Nanobody substitutions against a Cellulophaga GNAT family acetyltransferase

The target was a GNAT family acetyltransferase from Cellulophaga.

Target sequence: MIEIKEITAEETYPLRHEVMYPNHPFEYIKLPKDQEGKHFAVVNNAKNVTVVSLFFENDNAQFRKLATLESEQGKGYASKLLDFIIAYAKTKNAKKLWCNARVNKTNYYKKFGLKETHKTYTEAGIDFIILEMDLI

Starting nanobody, numbered sequentially rather than by an antibody scheme: QVQLVESGGGLVQPGGSLRLSCAASGFTFGDSFMTWVRQAPGKGPEWIAVIWGDGSLFRTDSTKGRFTISRDNAKNTLYLQMTSLKPEDTALYYCAKMTPRGGGPDYRGPGTQVTVSS

The predicted pose of the binder on its target:
């Protein structure tokens, strides 16, 4: 049995750093609006094993920094957390949920109803696309 | 057709306990993402708890661990065990089936009234 918990921004930082940016300075993983965001974790054996951050602006919701501890990957934890934040954003009356995705990961997010937009960009040689879904 | 029917509400004194039930039909219950929501007069709906098909759960901090969501997939029934009830817990409690992926419609029951008063 797994539990989802609301956590602080600071509680997301270890996984953001370890999983996404292990070779960057710790300040690199912090987001400007972290203190205004909602942050959630999948907890297993009292340990945060997956994290995500959710931000509301202009009647829309954005999720960022979805990260699963390497030893816990492939267990469906990120998928549980995505299902949760989609349902959470609906209850907060957000009109859309969107994210920045590496182009080669778009098929994963499409399983949740996120759809490609025509908004793309390249950062440090990596191609990104904005994905979104209507929450209605 | 999806149906959700809550029961187990009523009048209870502060400090008391209630067990709410939600009988489900018209969908595959064992795979469903289920929630308990409460709505007090003049307030917006509040998520109390969420349970996944495999028993994974979320509980809102506002109830401070006094409420426990559970499910019995063999009986197609969702439960909310409430303890240490307080007057501020007075609300209409309803269960809901959520469909996060694809943005399809969610379904809710008519609810069961919980009134905490001496």
């Amino acid at each position: 049995m797994i539990e989802i918990k609301e956590i602080t921004a600071e509680e997301t930082y270890p996984l953001r750093h370890e999983v996404m940016y292990p070779n960057h300075p710790f300040e690199y993983i912090k987001l400007p609006k972290d203190q205004e965001g909602k942050h959630f974790a999948v907890v297993n054996n009292a340990k945060n094993v997956t994290v995500v951050s959710l931000f509301f602006e202009n009647d829309n919701a954005q999720f960022r920094k979805l990260a699963t501890l390497e030893s816990e990957q492939g267990k469906g934890y990120a998928s549980k957390l995505l299902d949760f934040i989609i349902a959470y954003a609906k209850t907060k009356n957000a009109k859309k949920l969107w994210c920045n995705a590496r182009v080669n990961k778009t098929n994963y997010y499409k399983k949740f109803g996120l759809k490609e937009t025509h908004k793309t960009y390249t950062e440090a040689g990596i191609d990104f696309i904005i994905l979104e879904m209507d929450l209605i | 057709q999806v149906q959700l029917v809550e029961s187990g509400g009523g009048l209870v004194q502060p400090g008391g306990s209630l067990r709410l039930s939600c009988a489900a039909s018209g969908f595959t219950f064992g795979d469903s993402f289920m929630t308990w929501v409460r709505q007090a007069p003049g307030k917006g709906p509040e998520w109390i708890a969420v349970i996944w098909g495999d028993g994974s759960l979320f509980r809102t901090d506002s109830t401070k661990g006094r409420f426990t969501i559970s499910r019995d997939n063999a009986k197609n029934t969702l439960y909310l065990q409430m303890t240490s009830l307080k007057p501020e817990d007075t609300a209409l409690y309803y269960c809901a089936k959520m469909t996060p992926r694809g943005g399809g419609p969610d379904y809710r029951g008519p609810g069961t009234q919980v009134t905490v008063s001496s």

Nothing here was measured: the structures and the effects on binding were all computed predictions.

1. The first candidate was D106H in CDR3, where the aspartate had formed a salt bridge with target K90. Verdict against the starting design: a predicted gain, making this the running best. H106 lay against K90 without the bridge, so that charge pair was apparently dispensable.

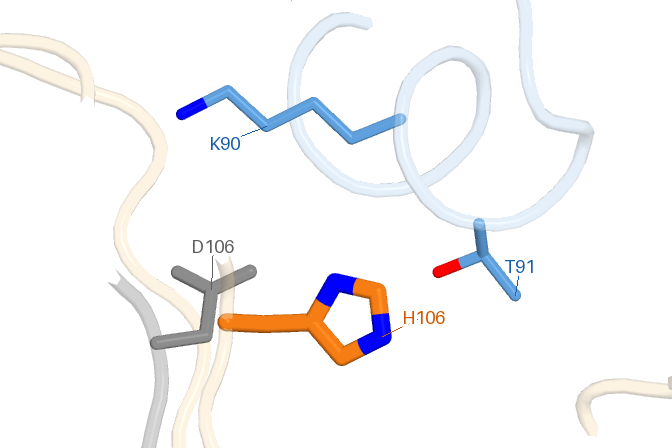
D106H is shown near target K90 and T91, with the old side chain gray, the new one orange and target residues blue. The close-ups each come from a single predicted structure, whose polar contacts are dashed; the discussion ignores those that don't recur across predictions.

2. Next came L57Q, F58N and R59D in CDR2, with G104W in CDR3. L57 had paired its backbone with target I2 and I4, F58 had touched target I4, K5 and F84, R59 had salt-bridged target E3, and the G104 backbone had hydrogen-bonded to target K90. The set was worth a look, because it greatly impaired predicted binding. No reliable complex emerged. An aspartate facing E3 could have been repelled, but no single cause was isolated.

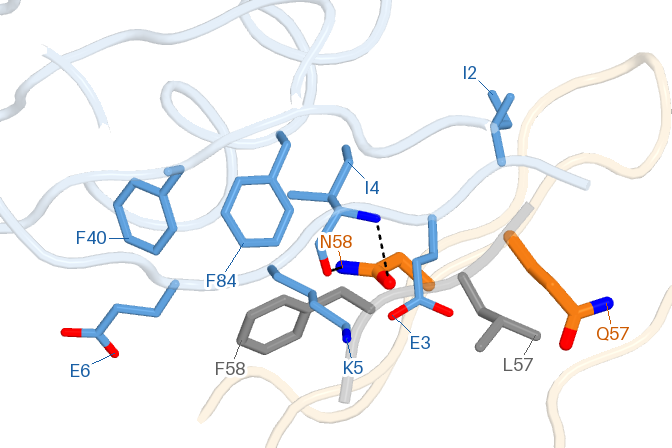
F58N and L57Q are shown with target I2 through E6, F40 and F84.

3. W52F shrank a CDR2 ring that had rested on target I4, K80 and F84. Computed for W52F: essentially unaltered binding, so the running best stayed. F52 kept the same partners, while binder S56 went from touching K80 to hydrogen-bonding with it. The smaller aromatic seemed sufficient for this patch.

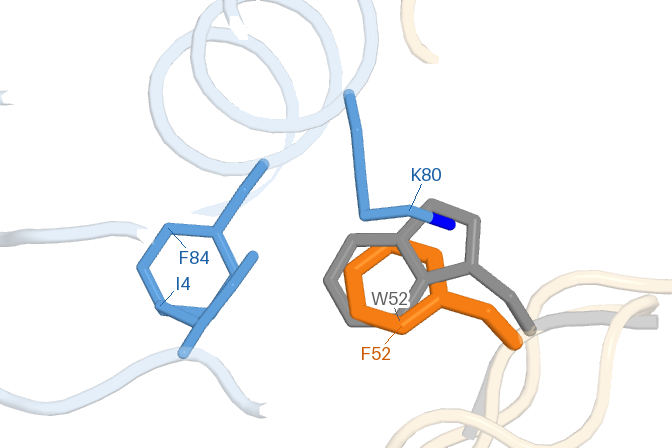
W52F is shown with target I4, K80 and F84.

4. V50L, S56K, L57P and F58P all fell in CDR2. V50 had grazed target F84, S56 had touched target I2 and K80, and L57 and F58 had run along the target's N-terminal strand. Introduced together, they were a large predicted setback. The binder could not be placed with confidence. Proline lacks a backbone NH and plausibly broke the strand pairing, though a lysine near K80 may also have hurt.

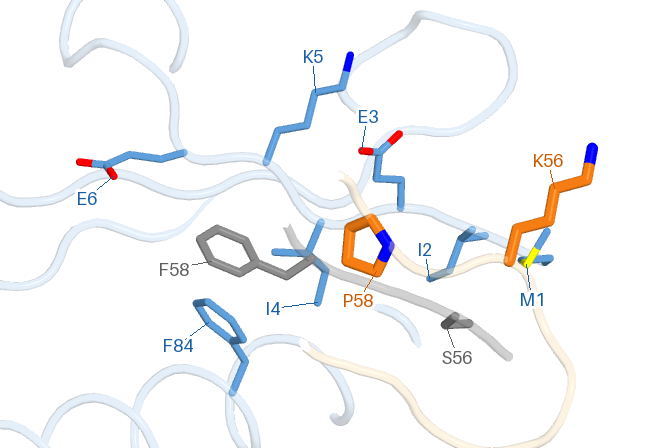
F58P and S56K are laid onto the earlier design's pose, beside target M1 through E6 and F84.

5. G55Y replaced a CDR2 glycine that had only brushed target M1. My read of the prediction: probably a loss in affinity, and it was not kept. The tyrosine found no lasting partner. Contacts explained little here, though the turn may have needed glycine's backbone freedom.

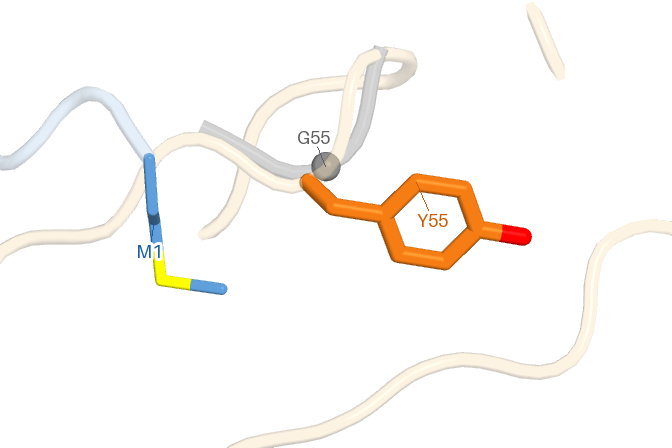
G55Y is shown beside target M1.

6. This candidate paired W52F with M98E in CDR3. W52 had contacted target I4, K80 and F84, and M98 had rested on target A87. Verdict: a large predicted loss. Both new residues kept those partners, but binder T99 lost its backbone hydrogen bond to target K90, and binder P100 left target I86. Since W52F alone had been neutral, the glutamate or the pairing probably unsettled CDR3 in this background.

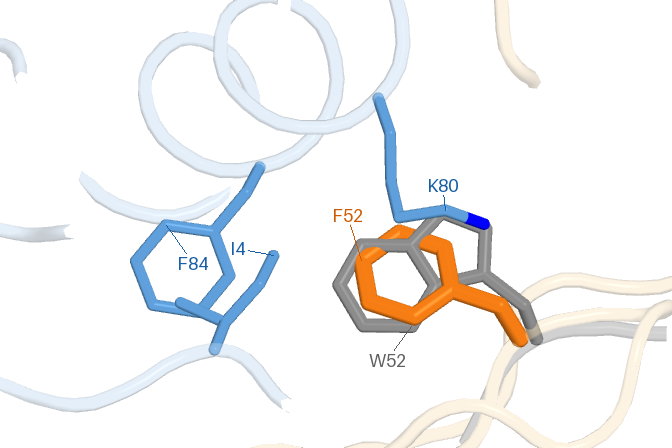
The W52F substitution of this pair is shown with target I4, K80 and F84.

7. G30S and F33M in CDR1 came with M98Y and the reversion H106D. G30 had no regular partner, F33 had covered target D83, F84 and A87, and M98 and H106 had touched target A87 and K90, respectively. The combination deserved a look, because it impaired modelled binding. Y98 hydrogen-bonded to target T91 and D106 regained its salt bridge, but M33 missed A87, and binder T99 and P100 lost contacts with that helix. The new polar bonds apparently did not repay the poorer fit.

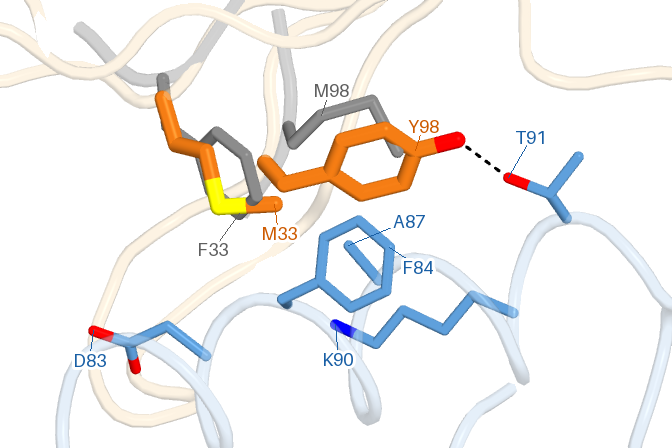
F33M and M98Y are shown with target D83, F84, A87, K90 and T91.

8. S56F and R59K in CDR2 were joined by P100V and G104M in CDR3. On the target, S56 had touched I2 and K80, R59 had bridged to E3, P100 had met D83 and I86, and G104 had bonded to K90. Computed for the set: much weaker binding. F56 reached more of the target's strand and M104 kept the backbone bond, but K59 made no salt bridge and V100 only skimmed the surface. Those losses may have outweighed the added ring.

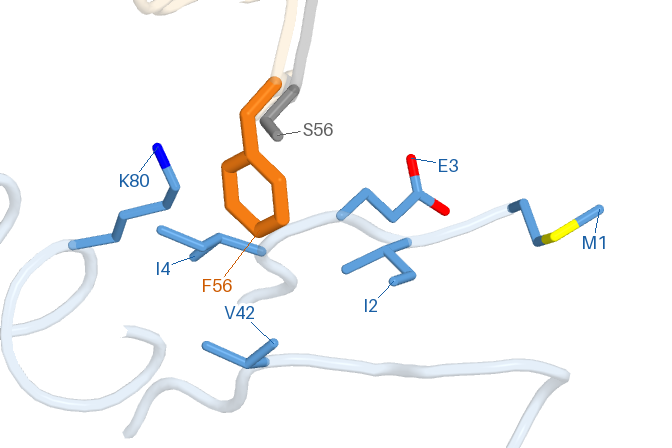
S56F is shown with target M1 through I4, V42 and K80.

9. G104W was tried alone, at the CDR3 glycine whose backbone had bonded to target K90. Introduced into the running best, it was a severe setback for predicted binding. No trustworthy binding arrangement remained, perhaps because the loop could not accommodate so bulky a residue. This substitution could by itself have accounted for candidate 2.

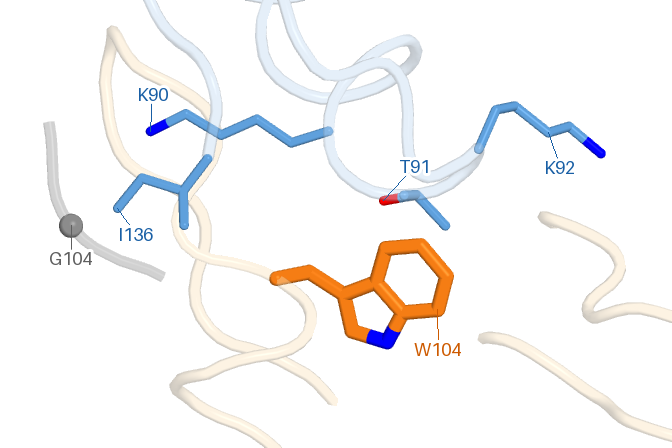
G104W is laid onto the earlier design's pose, near target K90, T91, K92 and I136.

10. W52E accompanied T99E, G104W and H106L. W52 had covered target I4, K80 and F84, while the CDR3 residues had all engaged target K90. My read of the modelling: probably a large loss in affinity. The complex was too uncertain to assign contacts. A glutamate seemed ill-suited to the greasy I4 and F84 surface, but G104W obscured what the others did.

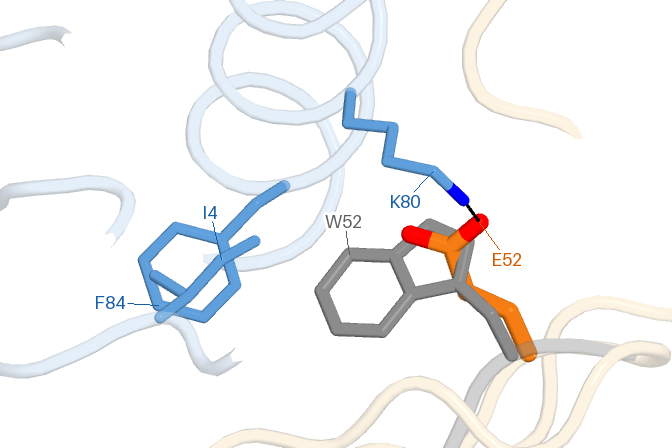
W52E is shown with target I4, K80 and F84.

11. W52F, L57I and F58G in CDR2 came with P105R in CDR3. W52 and F58 had both leaned on target I4 and F84, L57 had paired with the target's strand, and P105 had made no consistent contact. Verdict: a predicted gain, and the whole set entered the running best. R105 hydrogen-bonded to target N93 and lay against target I136. F52 still met target I4 and K80, and I57 kept the backbone pairing with I4. Positions 52 and 58 gave up F84, but binder V50 now met it, and framework V37 reached target T91. The binder may have settled into a better fit, though no substitution could be credited alone.

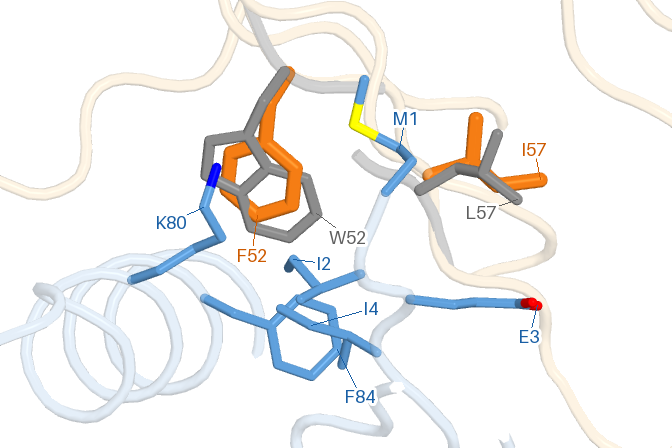
W52F and L57I are shown with target M1 through I4, K80 and F84.

12. T99W enlarged a CDR3 residue whose backbone had hydrogen-bonded to target K90. It merited a look, because it weakened predicted binding. That bond survived, but binder R105 lost its bond to target N93. The bulky indole may have shifted the loop.

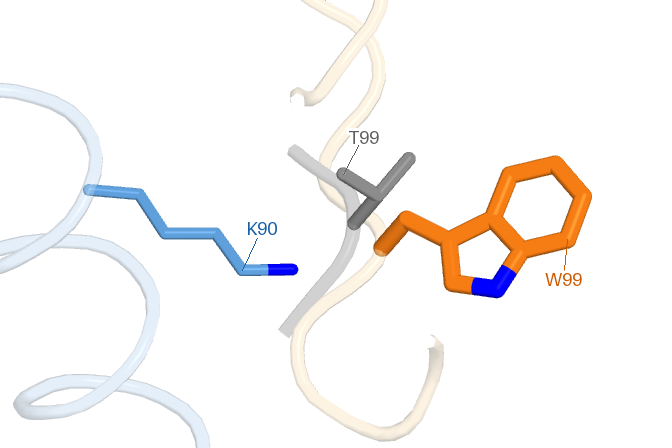
T99W is shown beside target K90.

13. I57G and G58I were combined with R105H and H106N. On the target, I57 had held E3 and I4, G58 had brushed them, R105 had reached N93 and I136, and H106 had engaged A87 and K90. Computed for these: far weaker binding. I58 touched E3 and I4, but G57 lost the strand pairing, H105 found no stable partner and N106 made only glancing contact. Loosening both loops at once was the likely cost.

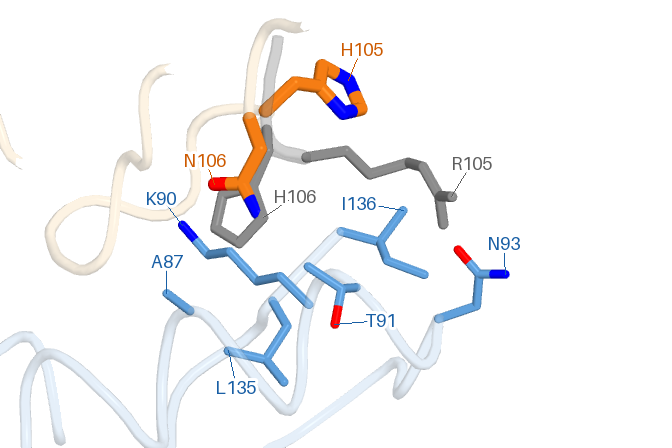
H106N and R105H are shown with target A87, K90, T91, N93, L135 and I136.

14. G102R changed another CDR3 glycine whose backbone had bonded to target K90. Introduced into this binder, it was about neutral for predicted binding and was not carried forward. R102 kept the same bond, and its side chain apparently added nothing at the interface.

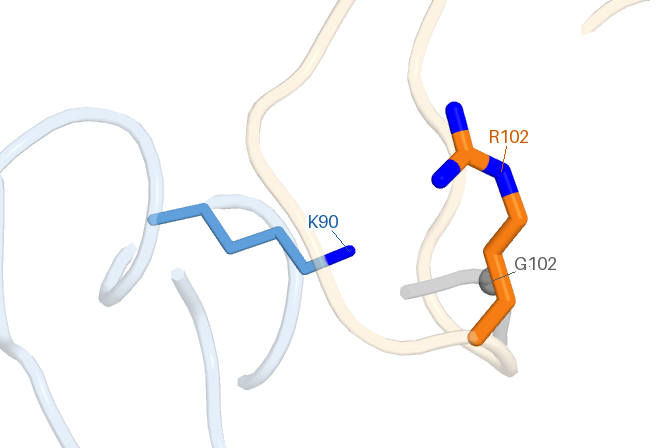
G102R is shown beside target K90.

15. F52T and I57R altered CDR2, where F52 had rested on target I4 and K80, and I57 had touched target E3 while pairing with I4. My read of the prediction: probably a large drop in affinity. R57 kept the pairing, but T52 scarcely reached K80. Binder S56, R59 and R105 also lost their bonds to target K80, E3 and N93, respectively. Removing the ring or placing another arginine near R59 could each have contributed.

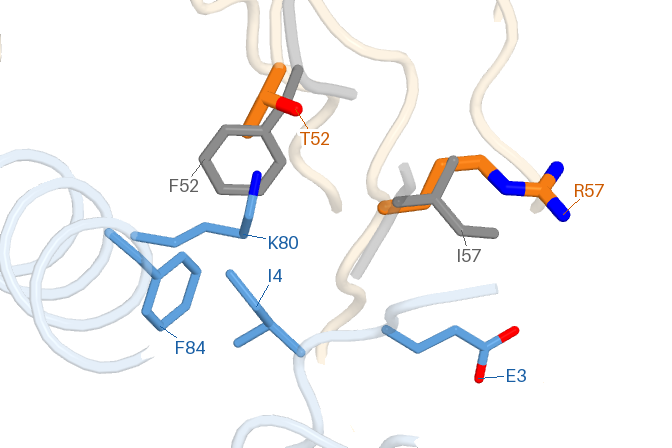
I57R and F52T are shown with target E3, I4, K80 and F84.

16. F52W, G58F, R105P and H106D restored starting residues, leaving only I57 changed. F52 and G58 had sat by target I4, R105 by target N93 and I136, and H106 by target A87 and K90. Verdict: a predicted loss. W52 and F58 regained target F84 and D106 its salt bridge, but P105 had no dependable contact, and framework V37 and P45 lost contacts with target T91 and K92. Extra aromatic contact seemed worth less than the grip around the helix's far end.

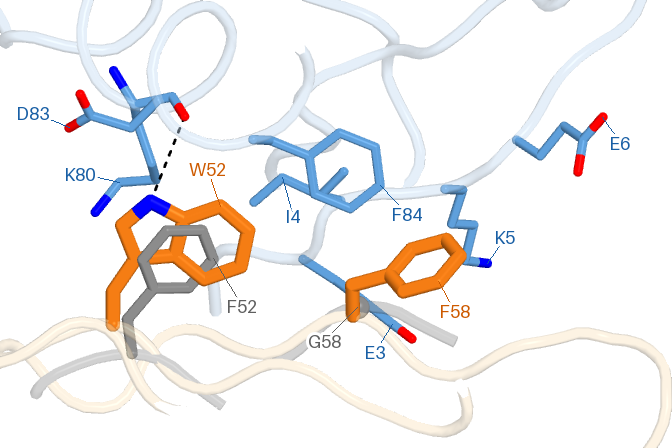
F52W and G58F are shown with target E3 through E6, K80, D83 and F84.

17. M98E and G102R came together in CDR3, where M98 had touched target A87 and the G102 backbone had bonded to target K90. The pair was worth a look, because it improved predicted binding and became the running best. Both new residues kept those contacts. Binder R105 let go of target N93, but binder G104 and R105 now paired backbone to backbone with target D134 and L135, a plausible source of the gain. G102R alone had been neutral and M98E had featured in a large loss, so the glutamate's effect probably depended on its neighbours, perhaps including the added arginines.

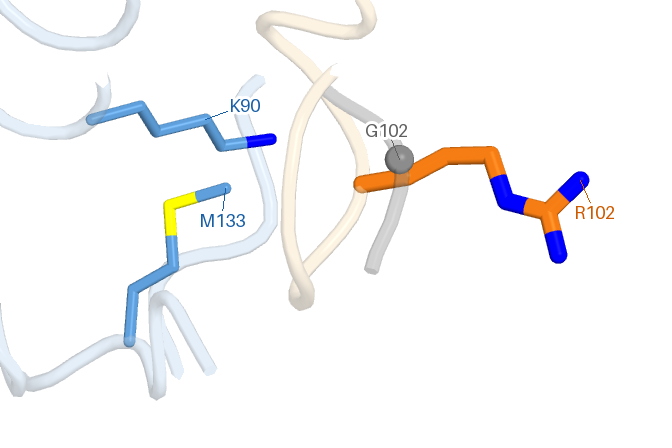
G102R is shown with target K90 and M133.

Candidate 17 was the best overall, with a confidently modelled interface and far better predicted binding than the start. It carried W52F, L57I, F58G, M98E, G102R, P105R and D106H.

Final sequence: QVQLVESGGGLVQPGGSLRLSCAASGFTFGDSFMTWVRQAPGKGPEWIAVIFGDGSIGRTDSTKGRFTISRDNAKNTLYLQMTSLKPEDTALYYCAKETPRRGGRHYRGPGTQVTVSS

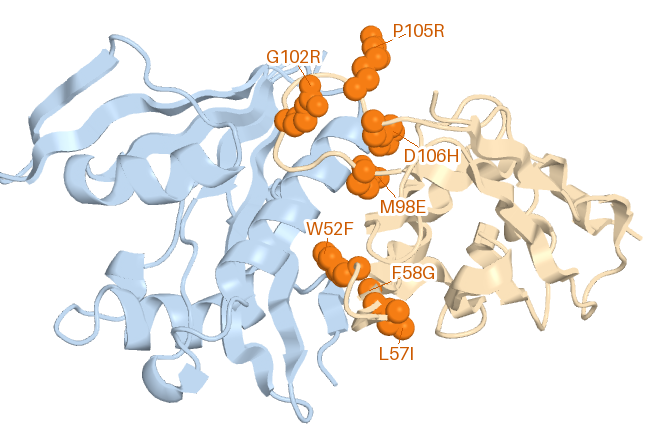
The whole final complex is shown with the target pale blue, the binder pale orange and side chains that differ from the start as orange spheres.

The predictions favored a binder that covered the target's K80 to K92 helix and made backbone hydrogen bonds near both ends of its chain. Along the helix, that meant aromatics at binder 33, 47 and 52, supported by nonpolar V37, P45, V50 and P100. Binder D54, R59 and R101 complemented the charges of target K80, E3 and D83, and the small S56 hydrogen-bonded to K80. Several of these were never varied, so their importance was inferred from contacts alone.

At binder 57, the preferred designs had leucine or isoleucine pairing with target I4, while the ring at 58 was dispensable alongside other substitutions. In CDR3 they gathered T99, G104 and H106 around target K90, with histidine preferred over aspartate at 106, and extended R105 to the target's C terminus. Glutamate at 98 was favored only in the design that also carried R102 and R105.

The clearest things to avoid were large aromatics at binder 55, 99 and especially 104. Prolines in the CDR2 strand, nonaromatic residues at 52 and replacements for R59 were also disfavored, though each was seen only in combination.